# Designing a nanobody against TonB

The target is protein TonB from an unclassified Pseudoalteromonas, possibly a single domain of it.

Target sequence: MYTNTQTDSPAKWVVKIEPKYPEDAAKNSVEGYLKFKAIVNEVGALERVEVIESVPKGVFEKEGLRALKLWRFKPALLSGRLVKVEYTNTLEWKL

Starting nanobody, numbered sequentially: QVQLQESGGGLVQPGGSLRLSCAASGTIDRFNVMGWYRQAPGKERELVASIFVLDETIYAESVEGRFTISRDNVKNTLYLQMNSLKPEDTAMYYCRDLLTNSWGQGTQVTVSS

Predicted structure:
Amino acid sequence: MYTNTQTDSPAKWVVKIEPKYPEDAAKNSVEGYLKFKAIVNEVGALERVEVIESVPKGVFEKEGLRALKLWRFKPALLSGRLVKVEYTNTLEWKL
Amino acid sequence: QVQLQESGGGLVQPGGSLRLSCAASGTIDRFNVMGWYRQAPGKERELVASIFVLDETIYAESVEGRFTISRDNVKNTLYLQMNSLKPEDTAMYYCRDLLTNSWGQGTQVTVSS
């Protein structure tokens, strides 16, 4: 497994599904974020998604993880092979 | 699950062109992940070209600019247009569905004077 800087061609985020704003959070003007790490696999999907930090806890995880299952990538290339790469990002909910 | 059948191989002179086809038993659309691989005698199977979600493509460095991968969702067919062929392109060419790890039986391409 590699980082993007170790590859000849880094993974590229292609299908960018925005998570929904949870209804109760929107009604109560709650903002926050979910920081995660994952692997972009050889077919361009996220796997082994791990939540690093979720603020506020218990508010955005369900919708964040649902959206991440729908994200799709162009995989990374190294030495003529499609390879898995580490991926980190932060989902934000702002009103 | 997906059954794949390649065709279009043959003998061609250097500088020539061939178009490979891969007929699939299942539906092919812009969300499928498929590719072409090749294996020359005594060598390991290597990626030639892949097509990913929303028709994003990856090409081996040795074929970029000469080969074009595409698909026809009406005919459920994956294509590889091969131009400016070189003797080094001689190999058995295989179609692959990357999601199911399904392979066709291959079609031979021979580039020689």

All structures and binding outcomes here come from computer predictions of the complex, not from measurements.

## CDR2 and its neighbors

The first step makes two changes in the nanobody's CDR2, S50G and V53A. S50 only grazes the target's L82, while V53 rests against its V14, V15 and R72. The variant is predicted to bind more tightly and becomes the parent, the design that later changes build on. G50 has no lasting target contact, and A53 keeps only R72. Smaller side chains may let the loop settle more comfortably, though neither change can be credited alone.

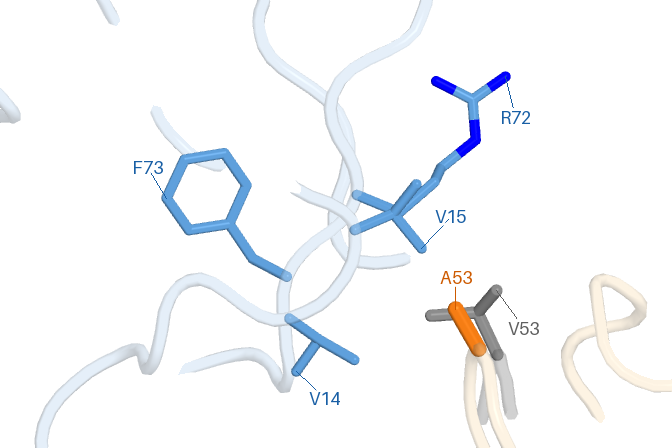
V53A near the target's V14, V15, R72 and F73, with the old side chain gray, the new one orange and target residues blue. Throughout, dashed lines are the polar contacts of just the one model drawn; some don't hold up in repeat predictions, and the text doesn't count them.

Next, Y59T replaces a CDR2 tyrosine that just brushes the target's L77. Predicted affinity is essentially unchanged, so the parent stays. T59 makes no consistent contact, which suggests that the ring contributes little.

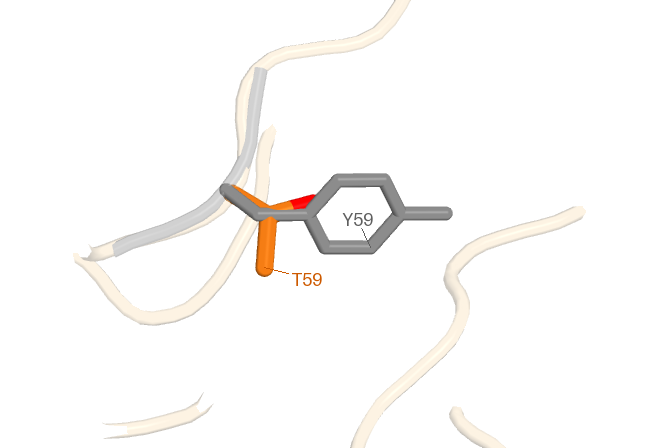
Y59T, with no target residue near enough to draw.

F31L, A53Q, T57M and L98E come together, spanning all three CDRs. In the parent, F31 touches the target's V15, A53 its R72 and L98 its V43, while T57 hydrogen-bonds to the backbone at K74. The predicted effect is strongly negative, and the changes are dropped. No reliable binding arrangement emerges. A charge beside greasy V43 or a longer side chain at 53 could be responsible, but the causes cannot be separated.

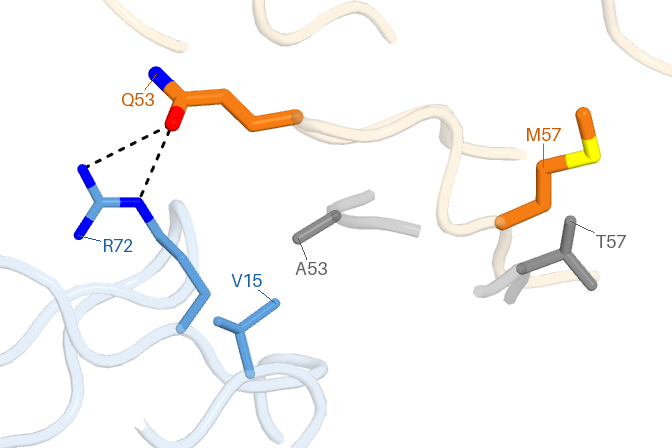
A53Q and T57M, shown with the target's V15 and R72.

## The loops facing V14, V43 and R72

The next step combines N32Y and V33A in CDR1, L54A in CDR2 and L99N in CDR3. N32 has no stable target contact, V33 and L99 both lean on the target's V43, and L54 covers its V14 and V15. Predicted affinity is higher, and all four changes enter the parent.

Y32 now lies against R72, plausibly because an aromatic ring makes a good surface for arginine's long, flat-tipped side chain. A33 still meets V43, A54 keeps V14, and N99 only skims V43. The gain may come from the new contact, the reduced bulk or both.

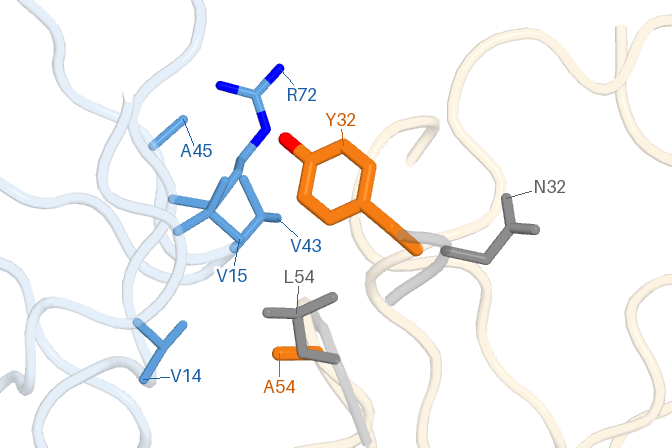
L54A and N32Y among the target's V14, V15, V43, A45 and R72.

A33L and I58D follow. A33 sits against the target's V43, and I58, in CDR2, lies across its K74, P75 and L77. This pair is predicted to bind much more weakly and is set aside. The model cannot place the nanobody with confidence. Aspartate is probably a poor match for the largely nonpolar surface under position 58, even with a lysine nearby, though leucine might also crowd V43.

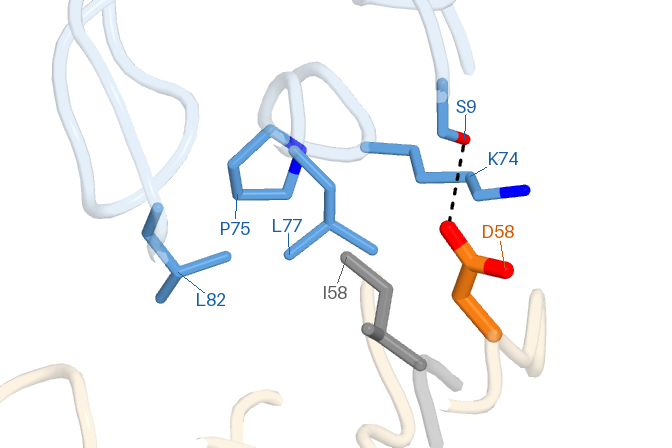
I58D beside the target's S9, K74, P75, L77 and L82.

## CDR2 along K74, P75 and L77

Another step joins Y32V, E56R, I58D and L98I. Y32 contacts the target's R72, and I58 its K74, P75 and L77. E56, in CDR2, forms a salt bridge with K12 and touches V14 and K74, while L98 lightly brushes E42, V43 and L82. Predicted affinity is far lower, and the parent stands. The complex has no dependable pose. Arginine near the target's lysines could be repelled, and I58D is again a suspect, but neither is isolated.

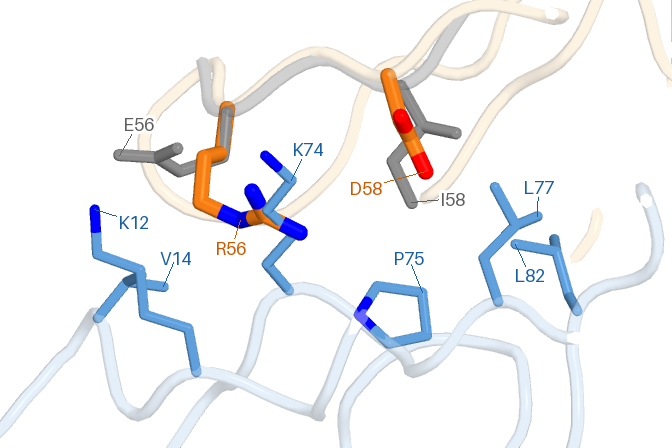
E56R and I58D laid onto the parent's pose, with the target's K12, V14, K74, P75, L77 and L82.

I58L alone swaps the isoleucine on the target's K74, P75 and L77 for its isomer. The predicted effect is neutral, and isoleucine is retained. L58 holds on only to K74, so the exact contacts seem flexible when size and nonpolar character are preserved.

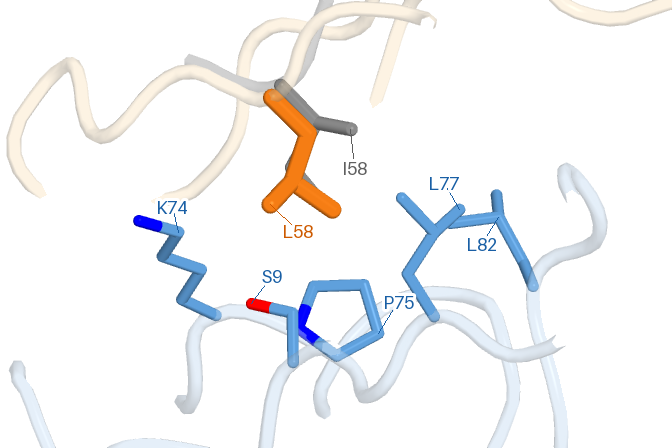
I58L with the target's S9, K74, P75, L77 and L82.

E56W puts tryptophan in place of the glutamate that pairs with the target's K12 and touches V14 and K74. The design is predicted to bind far more weakly and is not kept. W56 touches the same residues, but the salt bridge is gone, as is the hydrogen bond from the nanobody's T57 to K74. The bulky ring may push this stretch of CDR2 out of alignment.

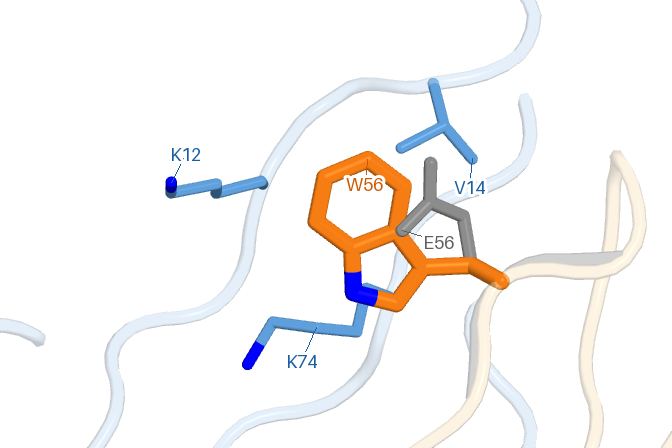
E56W against the target's K12, V14 and K74.

F52Y and E56D are both conservative CDR2 changes. F52 nestles against the target's P75 and L82, and E56 reaches its K12. The predicted effect is sharply negative, leaving the parent in place. No trustworthy pose results. The added hydroxyl may not fit a nonpolar site, or the shorter acid may be badly positioned.

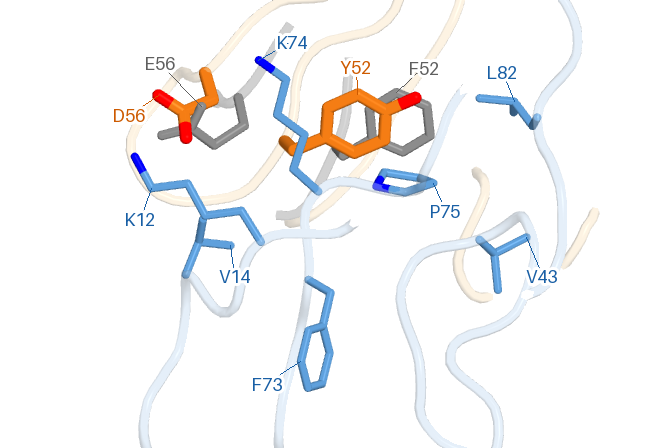
F52Y and E56D with the target's K12, V14, V43, F73, K74, P75 and L82.

## CDR2 at V14 and L82

A54S adds a hydroxyl to the alanine resting on the target's V14. Predicted affinity is lower, so alanine stays. S54 makes only glancing contact with V14 and V15. Valine side chains offer no hydrogen-bonding partner, which probably favors a plain methyl group here.

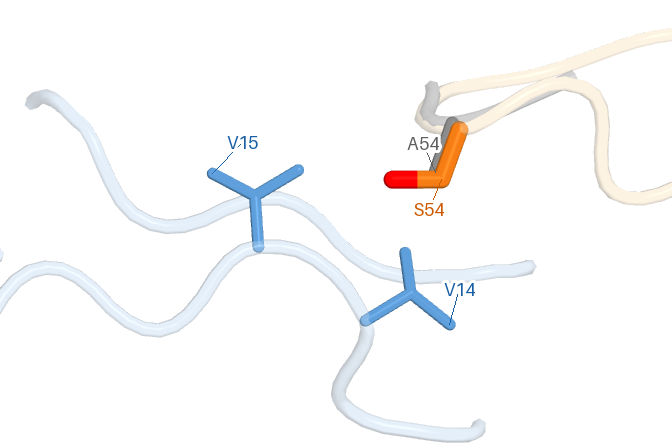
A54S next to the target's V14 and V15.

F52L exchanges the ring on the target's P75 and L82 for a smaller, branched side chain. This variant is predicted to bind much more weakly and is discarded. Its position on the target is uncertain. Leucine is nonpolar too, so greasiness alone appears insufficient. Phenylalanine's size and flat face, well suited to lying on a proline, are likely what matter.

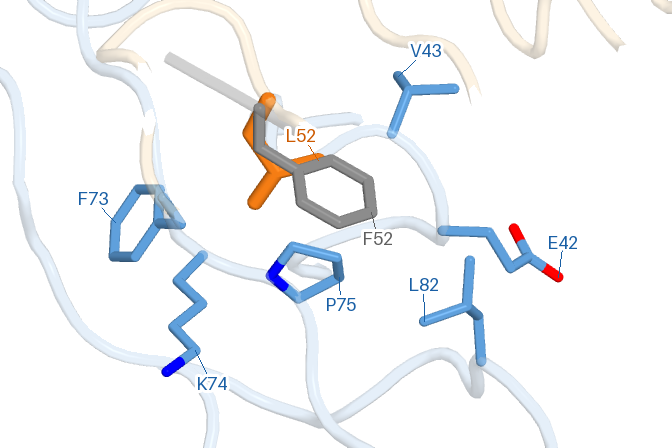
F52L laid onto the parent's pose, with the target's E42, V43, F73, K74, P75 and L82.

## Around positions 56 and 58

Y32V, A33I, I58W and L98H are tried as a group. In the parent, Y32 meets the target's R72, A33 its V43, and I58 its K74, P75 and L77, while L98 grazes E42, V43 and L82. The predicted effect is negative, and none is carried forward.

V32 loses R72, I33 stays on V43, W58 shifts to L77 and G80, and H98 meets L82. Elsewhere, the nanobody's F31 gains V15 and its F52 gains K74 and L77. However, framework residue L47 leaves L82, A53 leaves R72, and the T57 hydrogen bond disappears. The nanobody seems to shift, and its new contacts apparently fail to make up for the old.

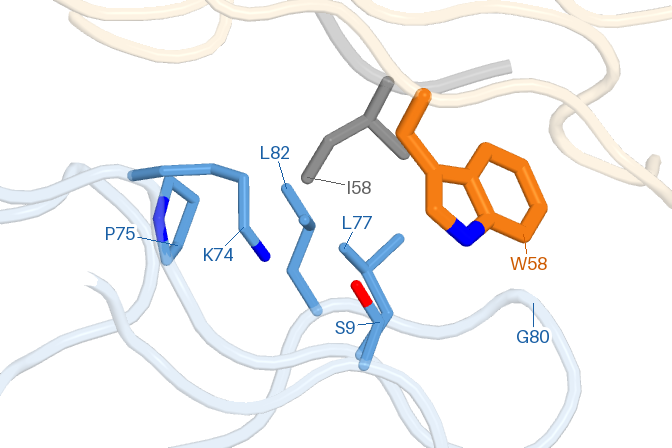
I58W near the target's S9, K74, P75, L77, G80 and L82.

A53K and I58Y alter the alanine beside the target's R72 and the isoleucine over its K74, P75 and L77. Predicted affinity falls steeply, and the parent is unchanged. The model finds no convincing arrangement. Lysine would bring bulk and a like charge toward R72, and tyrosine may be too large at 58, so either could be the cause.

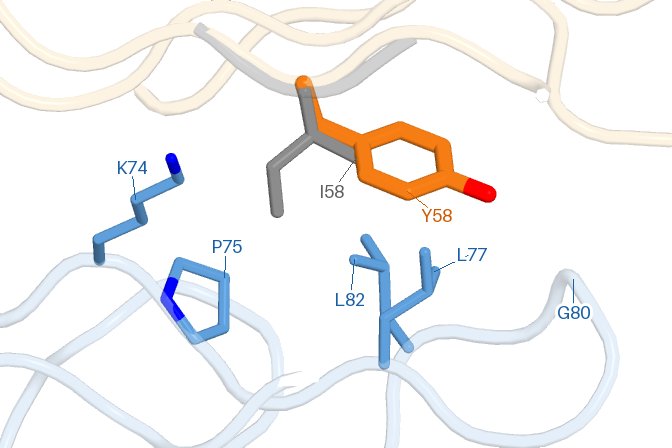
A53K's partner change, I58Y, laid onto the parent's pose with the target's K74, P75, L77, G80 and L82.

E56S shortens and neutralizes the glutamate that bridges to the target's K12 and touches V14 and K74. The result is predicted to bind more tightly and becomes the new parent. S56 contacts only K74. The salt bridge is evidently dispensable in the model, so its loss alone is unlikely to explain E56W. The contacts do not account for the gain, though a small side chain may let the neighboring T57 sit more easily against the target.

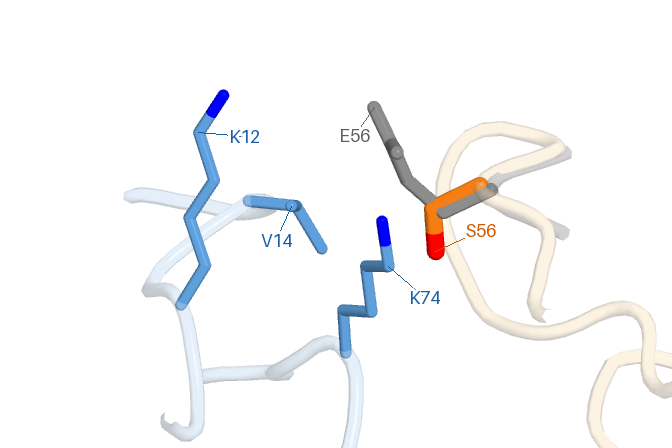
E56S with the target's K12, V14 and K74.

## CDR1 and CDR3 at V43

The following step brings Y32F, A33R, L98V and N99D. Y32 lies on the target's R72 and A33 on its V43. L98 and N99 both skim V43, with L98 also near E42 and L82. The predicted effect is heavily negative, so the set is dropped. With no secure pose to inspect, a long, charged arginine against V43 is a plausible culprit, but only one of several.

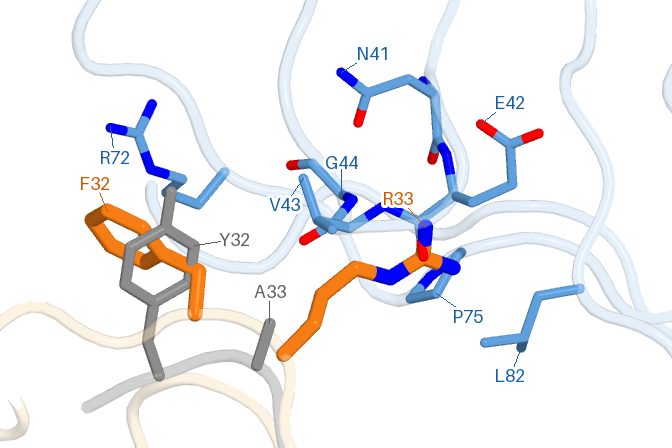
Y32F and A33R laid onto the parent's pose, with the target's N41, E42, V43, G44, R72, P75 and L82.

## CDR2 beside K74

S56N and I58T change the serine touching the target's K74 and the isoleucine spanning K74, P75 and L77. Predicted affinity is much lower, and the parent remains. N56 reaches V14 as well as K74, while the nanobody's A54 loses V14. T58 only brushes K74, L77 and L82. Thinner nonpolar cover at 58 and crowding from 56 may both contribute.

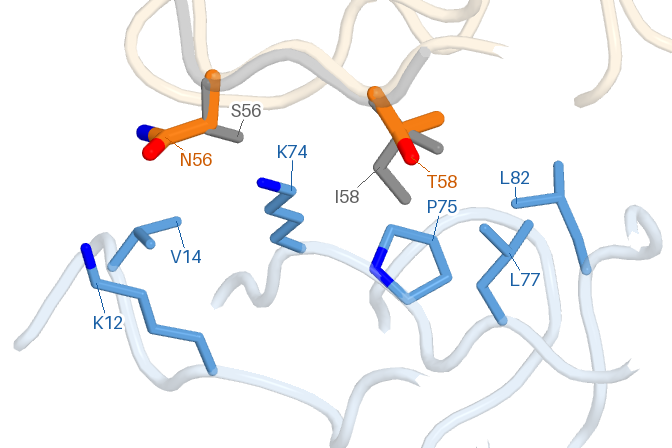
I58T and S56N with the target's K12, V14, K74, P75, L77 and L82.

S56I places a branched, nonpolar side chain where serine meets the target's K74. It is predicted to bind more weakly, so serine is kept. I56 still touches K74, but A54 again loses V14. Extra bulk at 56 may lift the loop away from that valine.

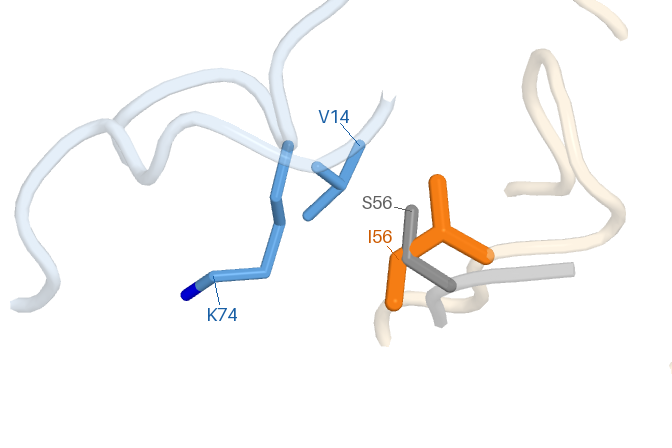
S56I beside the target's V14 and K74.

## What TonB wants from a binder

The best design carries N32Y, V33A, S50G, V53A, L54A, E56S and L99N. It is predicted to bind far more tightly than the starting nanobody, with a confidently modelled interface.

Final sequence: QVQLQESGGGLVQPGGSLRLSCAASGTIDRFYAMGWYRQAPGKERELVAGIFAADSTIYAESVEGRFTISRDNVKNTLYLQMNSLKPEDTAMYYCRDLNTNSWGQGTQVTVSS

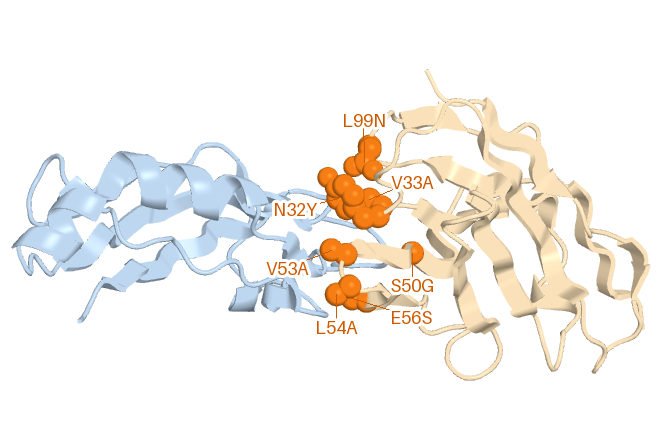
The final complex, with the target pale blue, the nanobody pale orange and side chains that differ from the start as orange spheres.

The predictions favor an interface carried mainly by CDR2. They call for phenylalanine at 52 against the target's P75 and L82, with the nanobody's L47 also on L82. Position 58 suits isoleucine or leucine near K74, and T57 keeps its backbone hydrogen bond to that lysine.

Around this core, the predictions favor small side chains: serine at 56 beside the target's K74, and alanine at 54 on V14, at 53 on R72 and at 33 on V43. Tyrosine at 32 adds contact with R72. Support for A33, A53 and Y32 comes only from combined changes.

The clearest things to avoid are leucine at 52, a hydroxyl at 54 and bulk at 56. Polar or aromatic residues at 58, and new charges beside the target's V43 or R72, also fare poorly in the predictions, though always alongside other changes. A close fit appears to matter more here than a salt bridge to K12.